Target, the UPF0250 protein KDF62_15065 from Pseudomonadota: MHEESIIEYPCDFPIKIMGKAEQDFARVALGIVKHHAPDFDEATMEIRASKGGNYLSITCTIRATSRRQLDQLYCALTEHPMVSVVL

Starting antibody Fv: VH: QVQLVQSGAEVKKPGSSVKVSCKASGGTFSRALISWVRQAPGQGLEYLGYIKVAPGYTNYNEKFKGRVTITADKSTSTAYMELSSLRSEDTAVYYCARPERLGFGGYWSIGVWGQGTMVTVSS VL: DVVMTQSPLSLPVTLGQPASISCRSSQSVDFDGFADFLNWFQQRPGQSPRRLIYKASTRSSGVPDRFSGSGSGTDFTLKISRVEAEDVGVYYCMQDLFEPSTFGQGTKLEIK

Here is the predicted structure of the unmutated complex.
Amino acid sequence: MHEESIIEYPCDFPIKIMGKAEQDFARVALGIVKHHAPDFDEATMEIRASKGGNYLSITCTIRATSRRQLDQLYCALTEHPMVSVVL
Amino acid sequence: QVQLVQSGAEVKKPGSSVKVSCKASGGTFSRALISWVRQAPGQGLEYLGYIKVAPGYTNYNEKFKGRVTITADKSTSTAYMELSSLRSEDTAVYYCARPERLGFGGYWSIGVWGQGTMVTVSS
Amino acid sequence: DVVMTQSPLSLPVTLGQPASISCRSSQSVDFDGFADFLNWFQQRPGQSPRRLIYKASTRSSGVPDRFSGSGSGTDFTLKISRVEAEDVGVYYCMQDLFEPSTFGQGTKLEIK
């Protein structure tokens, strides 16, 4: 099985977002996620600091309903200045 | 298929500037990230910086901060890298590169490279 | 900056024999146990770099299965099970977890 051969919707889809440990990174990332997945429960958002303390990692598990939703969310996150990596 | 085609080789004098273009075809340029990497003759690869095209956000390797400027023109699907105050040690092949979406869900890694642009700095 | 250190820097190999290249990072490039942000590139003479491996061990599309990557955290290895003439070139590891992305020094593979 190739990695990403088949995804059946809806599904729970974990998204990891990394950016510099500055200012309101977590709130900015959350805002983007809720725009594309309005049903996301922000109480379930996980935040971790990187080993050097220079980066934050945020995990949002969303209810993904389509490939288009995921593609749009990843693009919106990836293009934002505060976001370094989206997995 | 995304392809990146760069401008031709240039010969420059010390103290001048060079602007290398990188035209993208295929894929969506307006939301792309374009990276720049250089390679001096017989040397390894060195990362210069990137631009996130949509917001116009740039990030530069501190080594080159103040001398490198990366821009993009959405209407022509072209990114640019300008290096100023050129020195002989800036002689290198300059590459543009773009992350390729790997697998579903958004792991992105540099996978598409331009053909390279030789910039020679000599008196 | 995260320093990527490759060994050996020069690797003469007999055709048909295995080759192994080591890469060590000055900081772990593992992201929360999800993936190691370690890539391997091949640069044939006169060509642009080509990605062989991403996420430490996943082969890029079109890369022969004689190439494999392994390792985690700070220690990584690229292996070629049976070297062919077209494998001549320079091999680079690269981390892309921390800004700026950084490359190893390169390992020049030659047929002896």

The site has a helical side and a strand side. The target's helices present acidic D71 and E79 along with R67, L70 and T78, and its loops add I7 and P81. Its strands mix nonpolar F13, M18, V85 and L87 with basic K16, K20 and R48. The heavy chain lies mainly against the helices and loops, and the light chain against the strands.

Residues are numbered sequentially along each chain. All structures and binding effects here are computed, not measured, and may be mistaken.

## Light F31L

The first candidate, light F31L, has lower predicted affinity than the start, which remains the running best. In CDR-L1, the phenylalanine rests against target K16, M18, S57 and L87. With leucine, the complex cannot be modelled reliably, so its contacts are unknown. A smaller, branched side chain may cover this patch less well than a flat ring, at least in the starting loop.

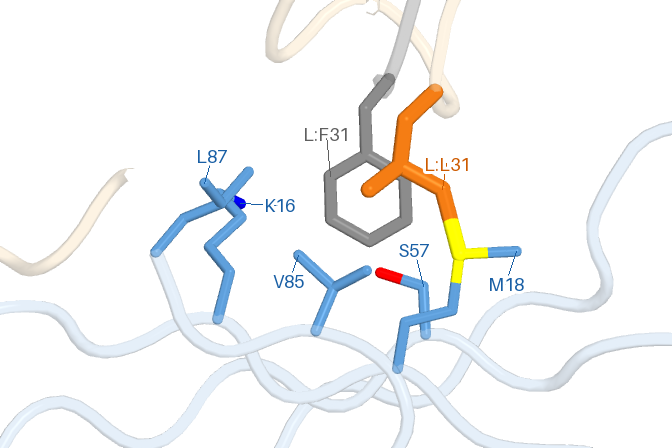
Light F31L near target K16, M18 and L87, with the old side chain gray, the new one orange and target residues blue. Throughout, dashed lines are the polar contacts of just the one model drawn; the description keeps to bonds found in a majority of the models.

## Light F34E

Light F34E outperforms the start in silico and becomes the running best. This CDR-L1 phenylalanine lies against target K16 and L87. Glutamate gives up L87 but stays against K16 and forms a salt bridge with it. Pairing the lysine's charge seems to outweigh the lost packing, even though heavy R31 also leaves target C75 and light F31 leaves target S57.

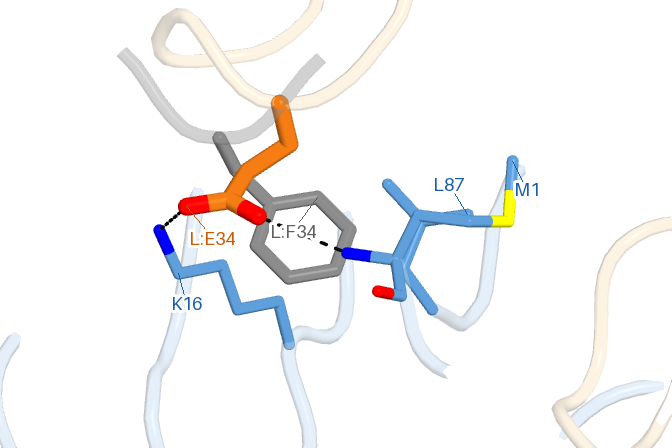
Light F34E beside target K16 and L87.

## Light F31N

With light F31N, predicted affinity is far lower, and the substitution is dropped. In the running best, the ring spans target K16, M18, V85 and L87, whereas the asparagine candidate has no dependable placement. A short polar amide is probably a poor match for this largely nonpolar surface, where it would shed water with little in return.

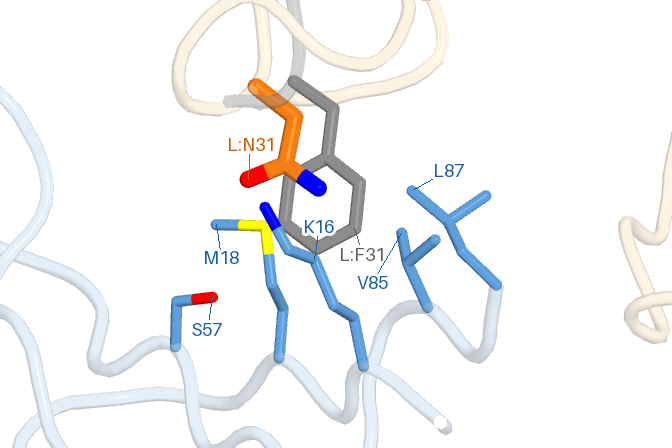
Light F31N with target K16, M18, V85 and L87.

## Light D32E

Predicted affinity is higher with light D32E, which is carried forward. The CDR-L1 aspartate hydrogen-bonds to target S57. Glutamate keeps that bond, adds a salt bridge to target R48 and settles against target K16. Since the charge is unchanged, the likely advantage is reach: an extra methylene lets the carboxylate sit more favorably among the basic residues.

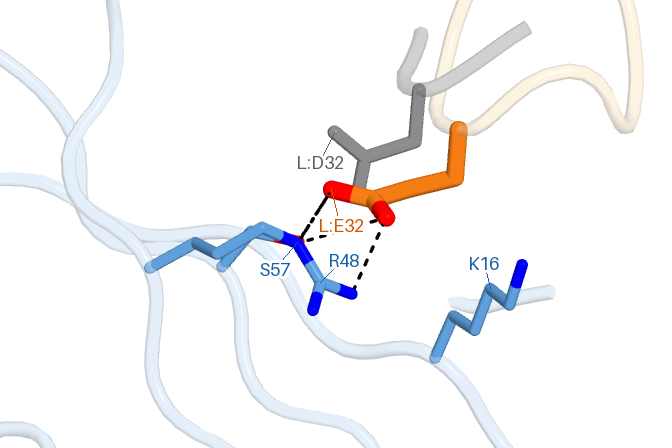
Light D32E among target K16, R48 and S57.

## Light E99K

The charge reversal light E99K underperforms in silico, so glutamate stays. From CDR-L3, light E99 makes a salt bridge with target K20 and a backbone hydrogen bond with target Y55. Lysine loses these and only grazes target Y55 and S84. Bringing a positive charge toward K20 plausibly disturbs the neighboring backbone contact as well as ending the ion pair.

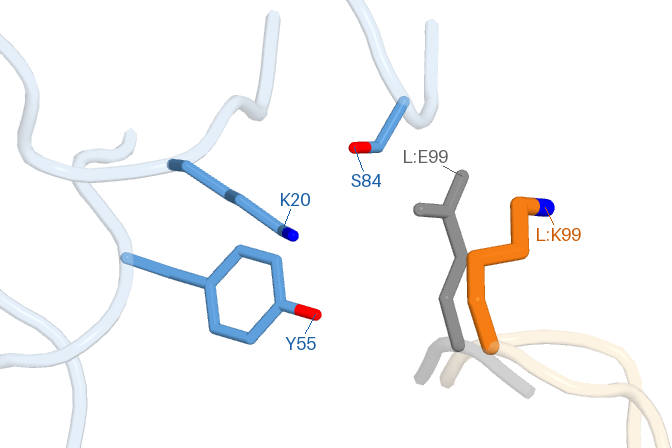
Light E99K near target K20, Y55 and S84.

## Heavy R101M and F104N

Together, heavy R101M and F104N give much lower predicted affinity, and neither is kept. In CDR-H3, heavy R101 forms a salt bridge with target D71, while heavy F104 nestles among target H2, I7, F13, R67 and L70. Afterward, the methionine merely brushes target R67 and the asparagine lies against target E4. An ion pair and a hydrophobic cluster disappear at once, so the cost cannot be divided between them.

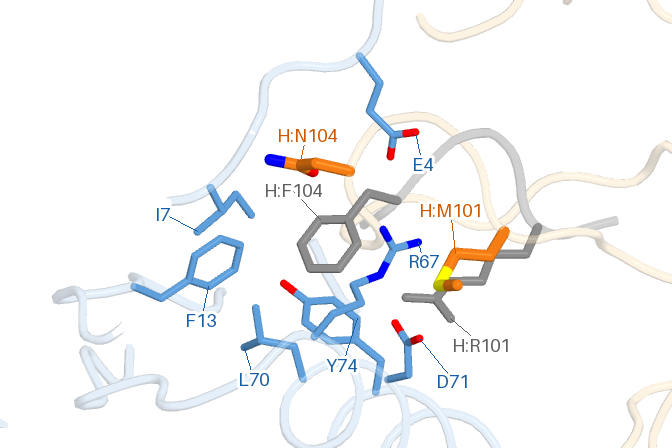
Heavy R101M and F104N with target E4, I7, F13, R67, L70 and D71.

## Heavy L33I and T58A

The candidate carrying heavy L33I and T58A outperforms the running best in silico and replaces it. Heavy L33, in CDR-H1, has no lasting contact with the target, and isoleucine only just reaches target T78. Heavy position 58, in CDR-H2, makes no consistent contact as either threonine or alanine. The contacts do not explain the gain, and neither substitution can be credited alone.

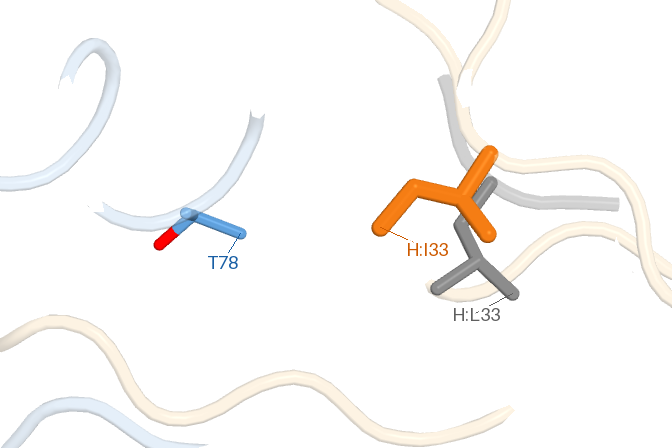
Heavy L33I beside target T78.

## Light F31L in a different background

Applied to the current running best, light F31L leaves predicted affinity about the same and is not adopted. Phenylalanine covers target K16, M18, V85 and L87, of which leucine retains only L87. Light E34 also loses its salt bridge to target K16. It is unclear why these losses cost so little. The same substitution fares worse in the starting design, so tolerance for a smaller hydrophobe appears to depend on the surrounding sequence.

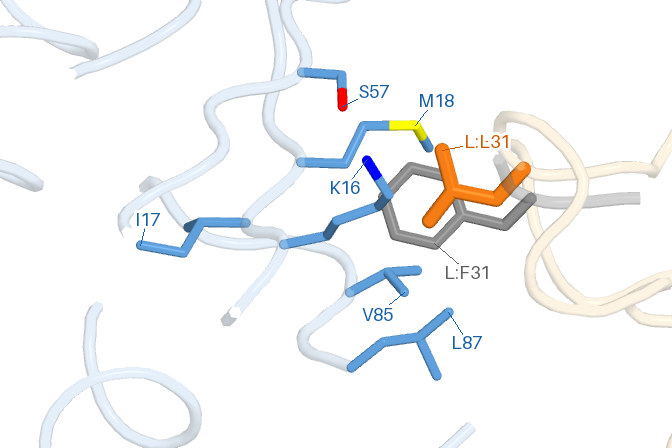
Light F31L with target K16, M18, V85 and L87.

## Light E32D

Returning to aspartate through light E32D lowers predicted affinity, and glutamate is retained. The shorter acid still bonds with target R48 and S57, but it lacks the packing and salt bridge that glutamate now makes with target K16. Heavy F104 also parts from target E4. This supports the inference that length matters here, with glutamate able to engage the lysine and the arginine together.

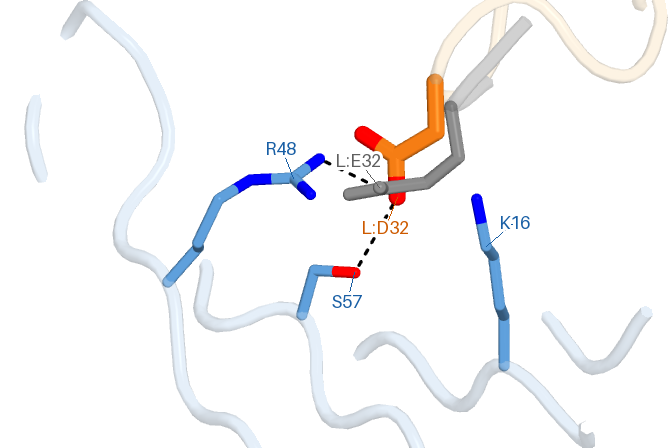
Light E32D among target K16, R48 and S57.

## Light E34F

Light E34F, which restores the starting residue, underperforms in silico and is set aside. In this background either side chain lies against target K16 and L87, but only glutamate pairs with the lysine's charge. With phenylalanine, light E32 also loses its salt bridge to target R48. Because the packing partners are unchanged, electrostatics is the likeliest reason for the preference.

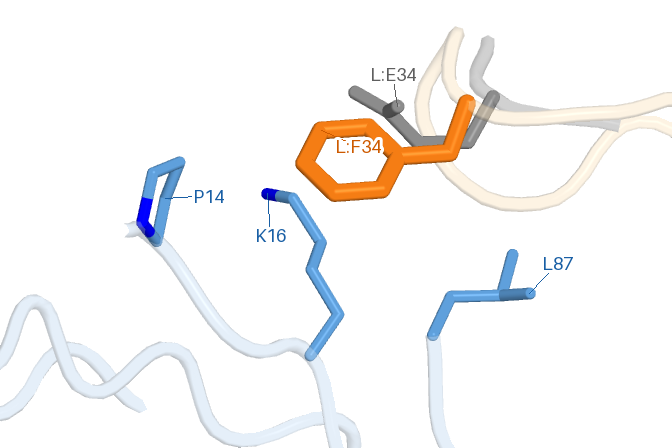
Light E34F near target P14, K16 and L87.

## Heavy A54S and W108Y

Combining heavy A54S and W108Y makes little difference to predicted affinity, so the running best stands. In CDR-H2, serine sits more fully against target E79 than alanine does. In CDR-H3, tryptophan touches and hydrogen-bonds to target T78, whereas tyrosine leans on target V85.

Nearby, heavy R31 regains target C75, heavy F104 adds packing and a backbone hydrogen bond with target D71, and heavy Y107 leaves target L87. The gains and losses may roughly cancel, though neither substitution is shown to be neutral by itself.

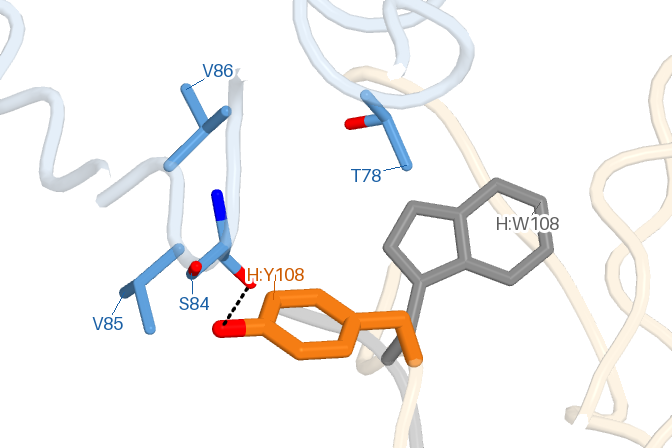
Heavy W108Y with target T78 and V85.

## Light L97G

Predicted affinity is sharply lower with light L97G, and leucine stays. This CDR-L3 side chain rests on target M18, and glycine has nothing to put in its place. Light F37 picks up M18 and light E99 gains packing against target K20, but light F31 leaves target K16, V85 and L87 for S50. The leucine therefore seems both to cover the methionine and to help organize the packing around it.

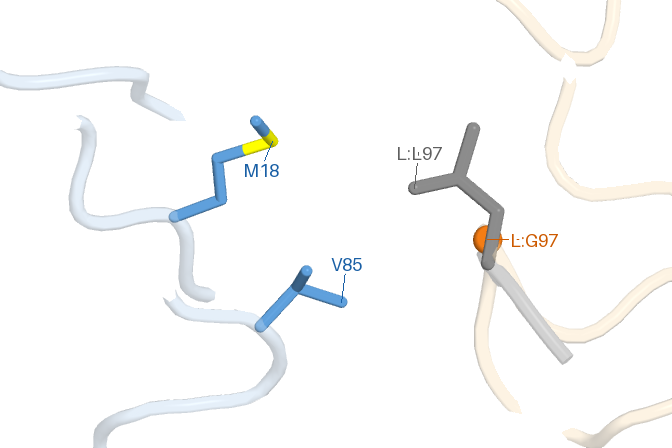
Light L97G beside target M18 and V85.

## Heavy K52N and F104N

Heavy K52N with heavy F104N underperforms by a wide margin in silico, and both are discarded. From CDR-H2, heavy K52 lies along target E79 and donates hydrogen bonds to the backbone of target T78, H80 and V83. Exposed carbonyls near a helix end are natural partners for lysine, and asparagine may be too short to reach them. Heavy F104 contacts target E4, I7, F13, R67 and L70.

The candidate yields no trustworthy bound structure. Heavy F104N is common to this large loss and the one with heavy R101M, which suggests that the ring matters, but it is not tested alone.

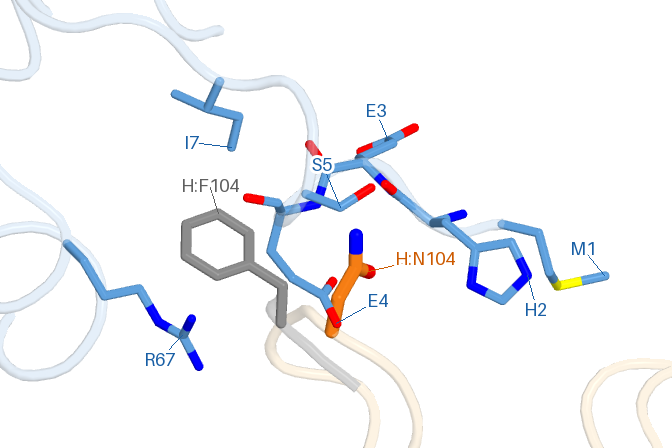
Heavy F104N, laid onto the earlier design's pose, near target E4, I7 and R67.

## Light F98M

Light F98M performs on a par with the running best in silico and is not carried forward. The CDR-L3 ring lies against target Y55. Methionine preserves that contact and also reaches target K51, which gains backbone hydrogen bonds with light S28 and D30. A flexible hydrophobe can apparently stand in for the ring, although the added contacts bring no clear benefit.

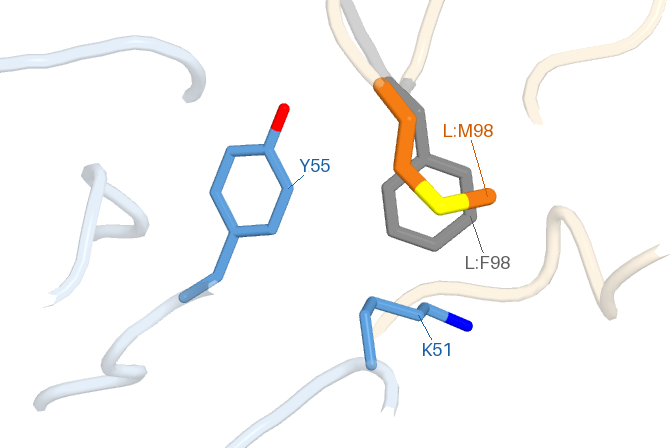
Light F98M with target K51 and Y55.

## Light T58W

After light T58W, predicted affinity is essentially unchanged, and threonine remains. This CDR-L2 residue only skims target M1, and tryptophan finds no stable partner on the target. The position seems too peripheral for the extra bulk to matter.

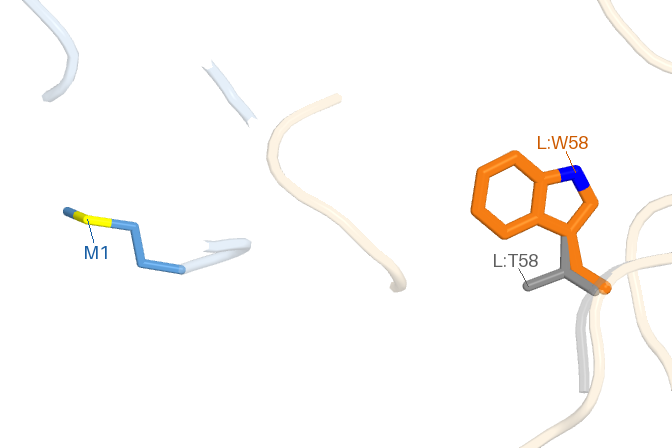
Light T58W near target M1.

## Heavy R31L and Y57S

The pair heavy R31L and Y57S has far lower predicted affinity and is rejected. In CDR-H1, leucine trades arginine's salt bridge with target E79 for packing against the polar target residues D71 and Q72. In CDR-H2, serine loses tyrosine's contact with target P81. The antibody also shifts on the target, separating heavy F104, Y107 and W108 from target E4, L87 and T78, respectively. Either original residue, or both, may help set the heavy chain's orientation.

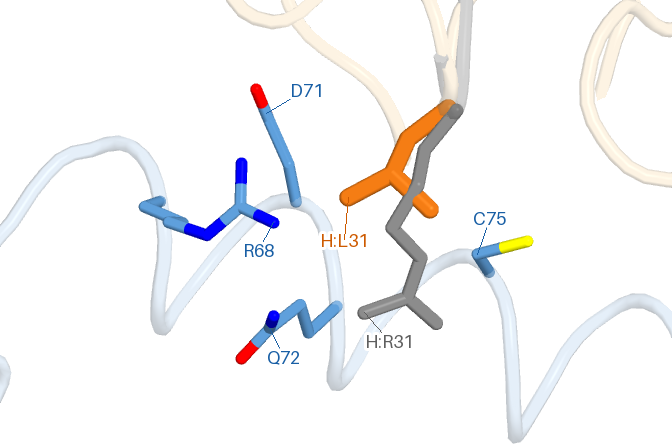
Heavy R31L, with the old binder laid onto the new pose, near target D71, Q72 and C75.

## The resulting design and its site

The best design overall carries light D32E and F34E with heavy L33I and T58A. It far outperforms the start in silico, and its interface is predicted with moderate confidence.

Its sequence: VH: QVQLVQSGAEVKKPGSSVKVSCKASGGTFSRAIISWVRQAPGQGLEYLGYIKVAPGYANYNEKFKGRVTITADKSTSTAYMELSSLRSEDTAVYYCARPERLGFGGYWSIGVWGQGTMVTVSS VL: DVVMTQSPLSLPVTLGQPASISCRSSQSVDFEGEADFLNWFQQRPGQSPRRLIYKASTRSSGVPDRFSGSGSGTDFTLKISRVEAEDVGVYYCMQDLFEPSTFGQGTKLEIK

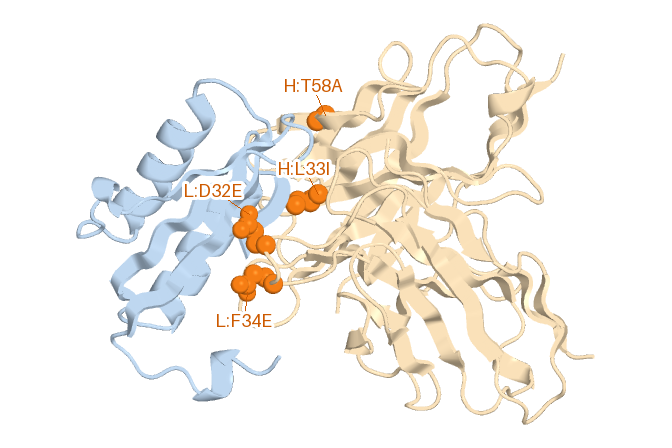
The whole final complex, with the target pale blue, the binder pale orange and side chains that differ from the start as orange spheres.

On the strand side, the predictions favor acids facing the target's basic residues: glutamate at light 32 to reach K16 and R48, at light 34 for K16, and at light 99 for K20. They also favor nonpolar cover over target M18, V85 and L87, supplied by light F31, F37 and L97. Leucine at light 31 is tolerated in only one of the backgrounds tried, while light 98 accepts methionine and light 58 accepts tryptophan without gain.

On the helical side, the evidence comes from paired substitutions and is less specific. The predictions favor keeping basic heavy R31 and R101 opposite target E79 and D71, heavy K52 against the target backbone, and aromatic rings at heavy 57 for target P81 and at heavy 104 for target I7, F13 and L70.

They disfavor stripping these heavy-chain charges and rings together. In the light chain, they weigh against a small polar residue at 31, a shorter acid at 32, phenylalanine at 34, glycine at 97 and a positive charge at 99.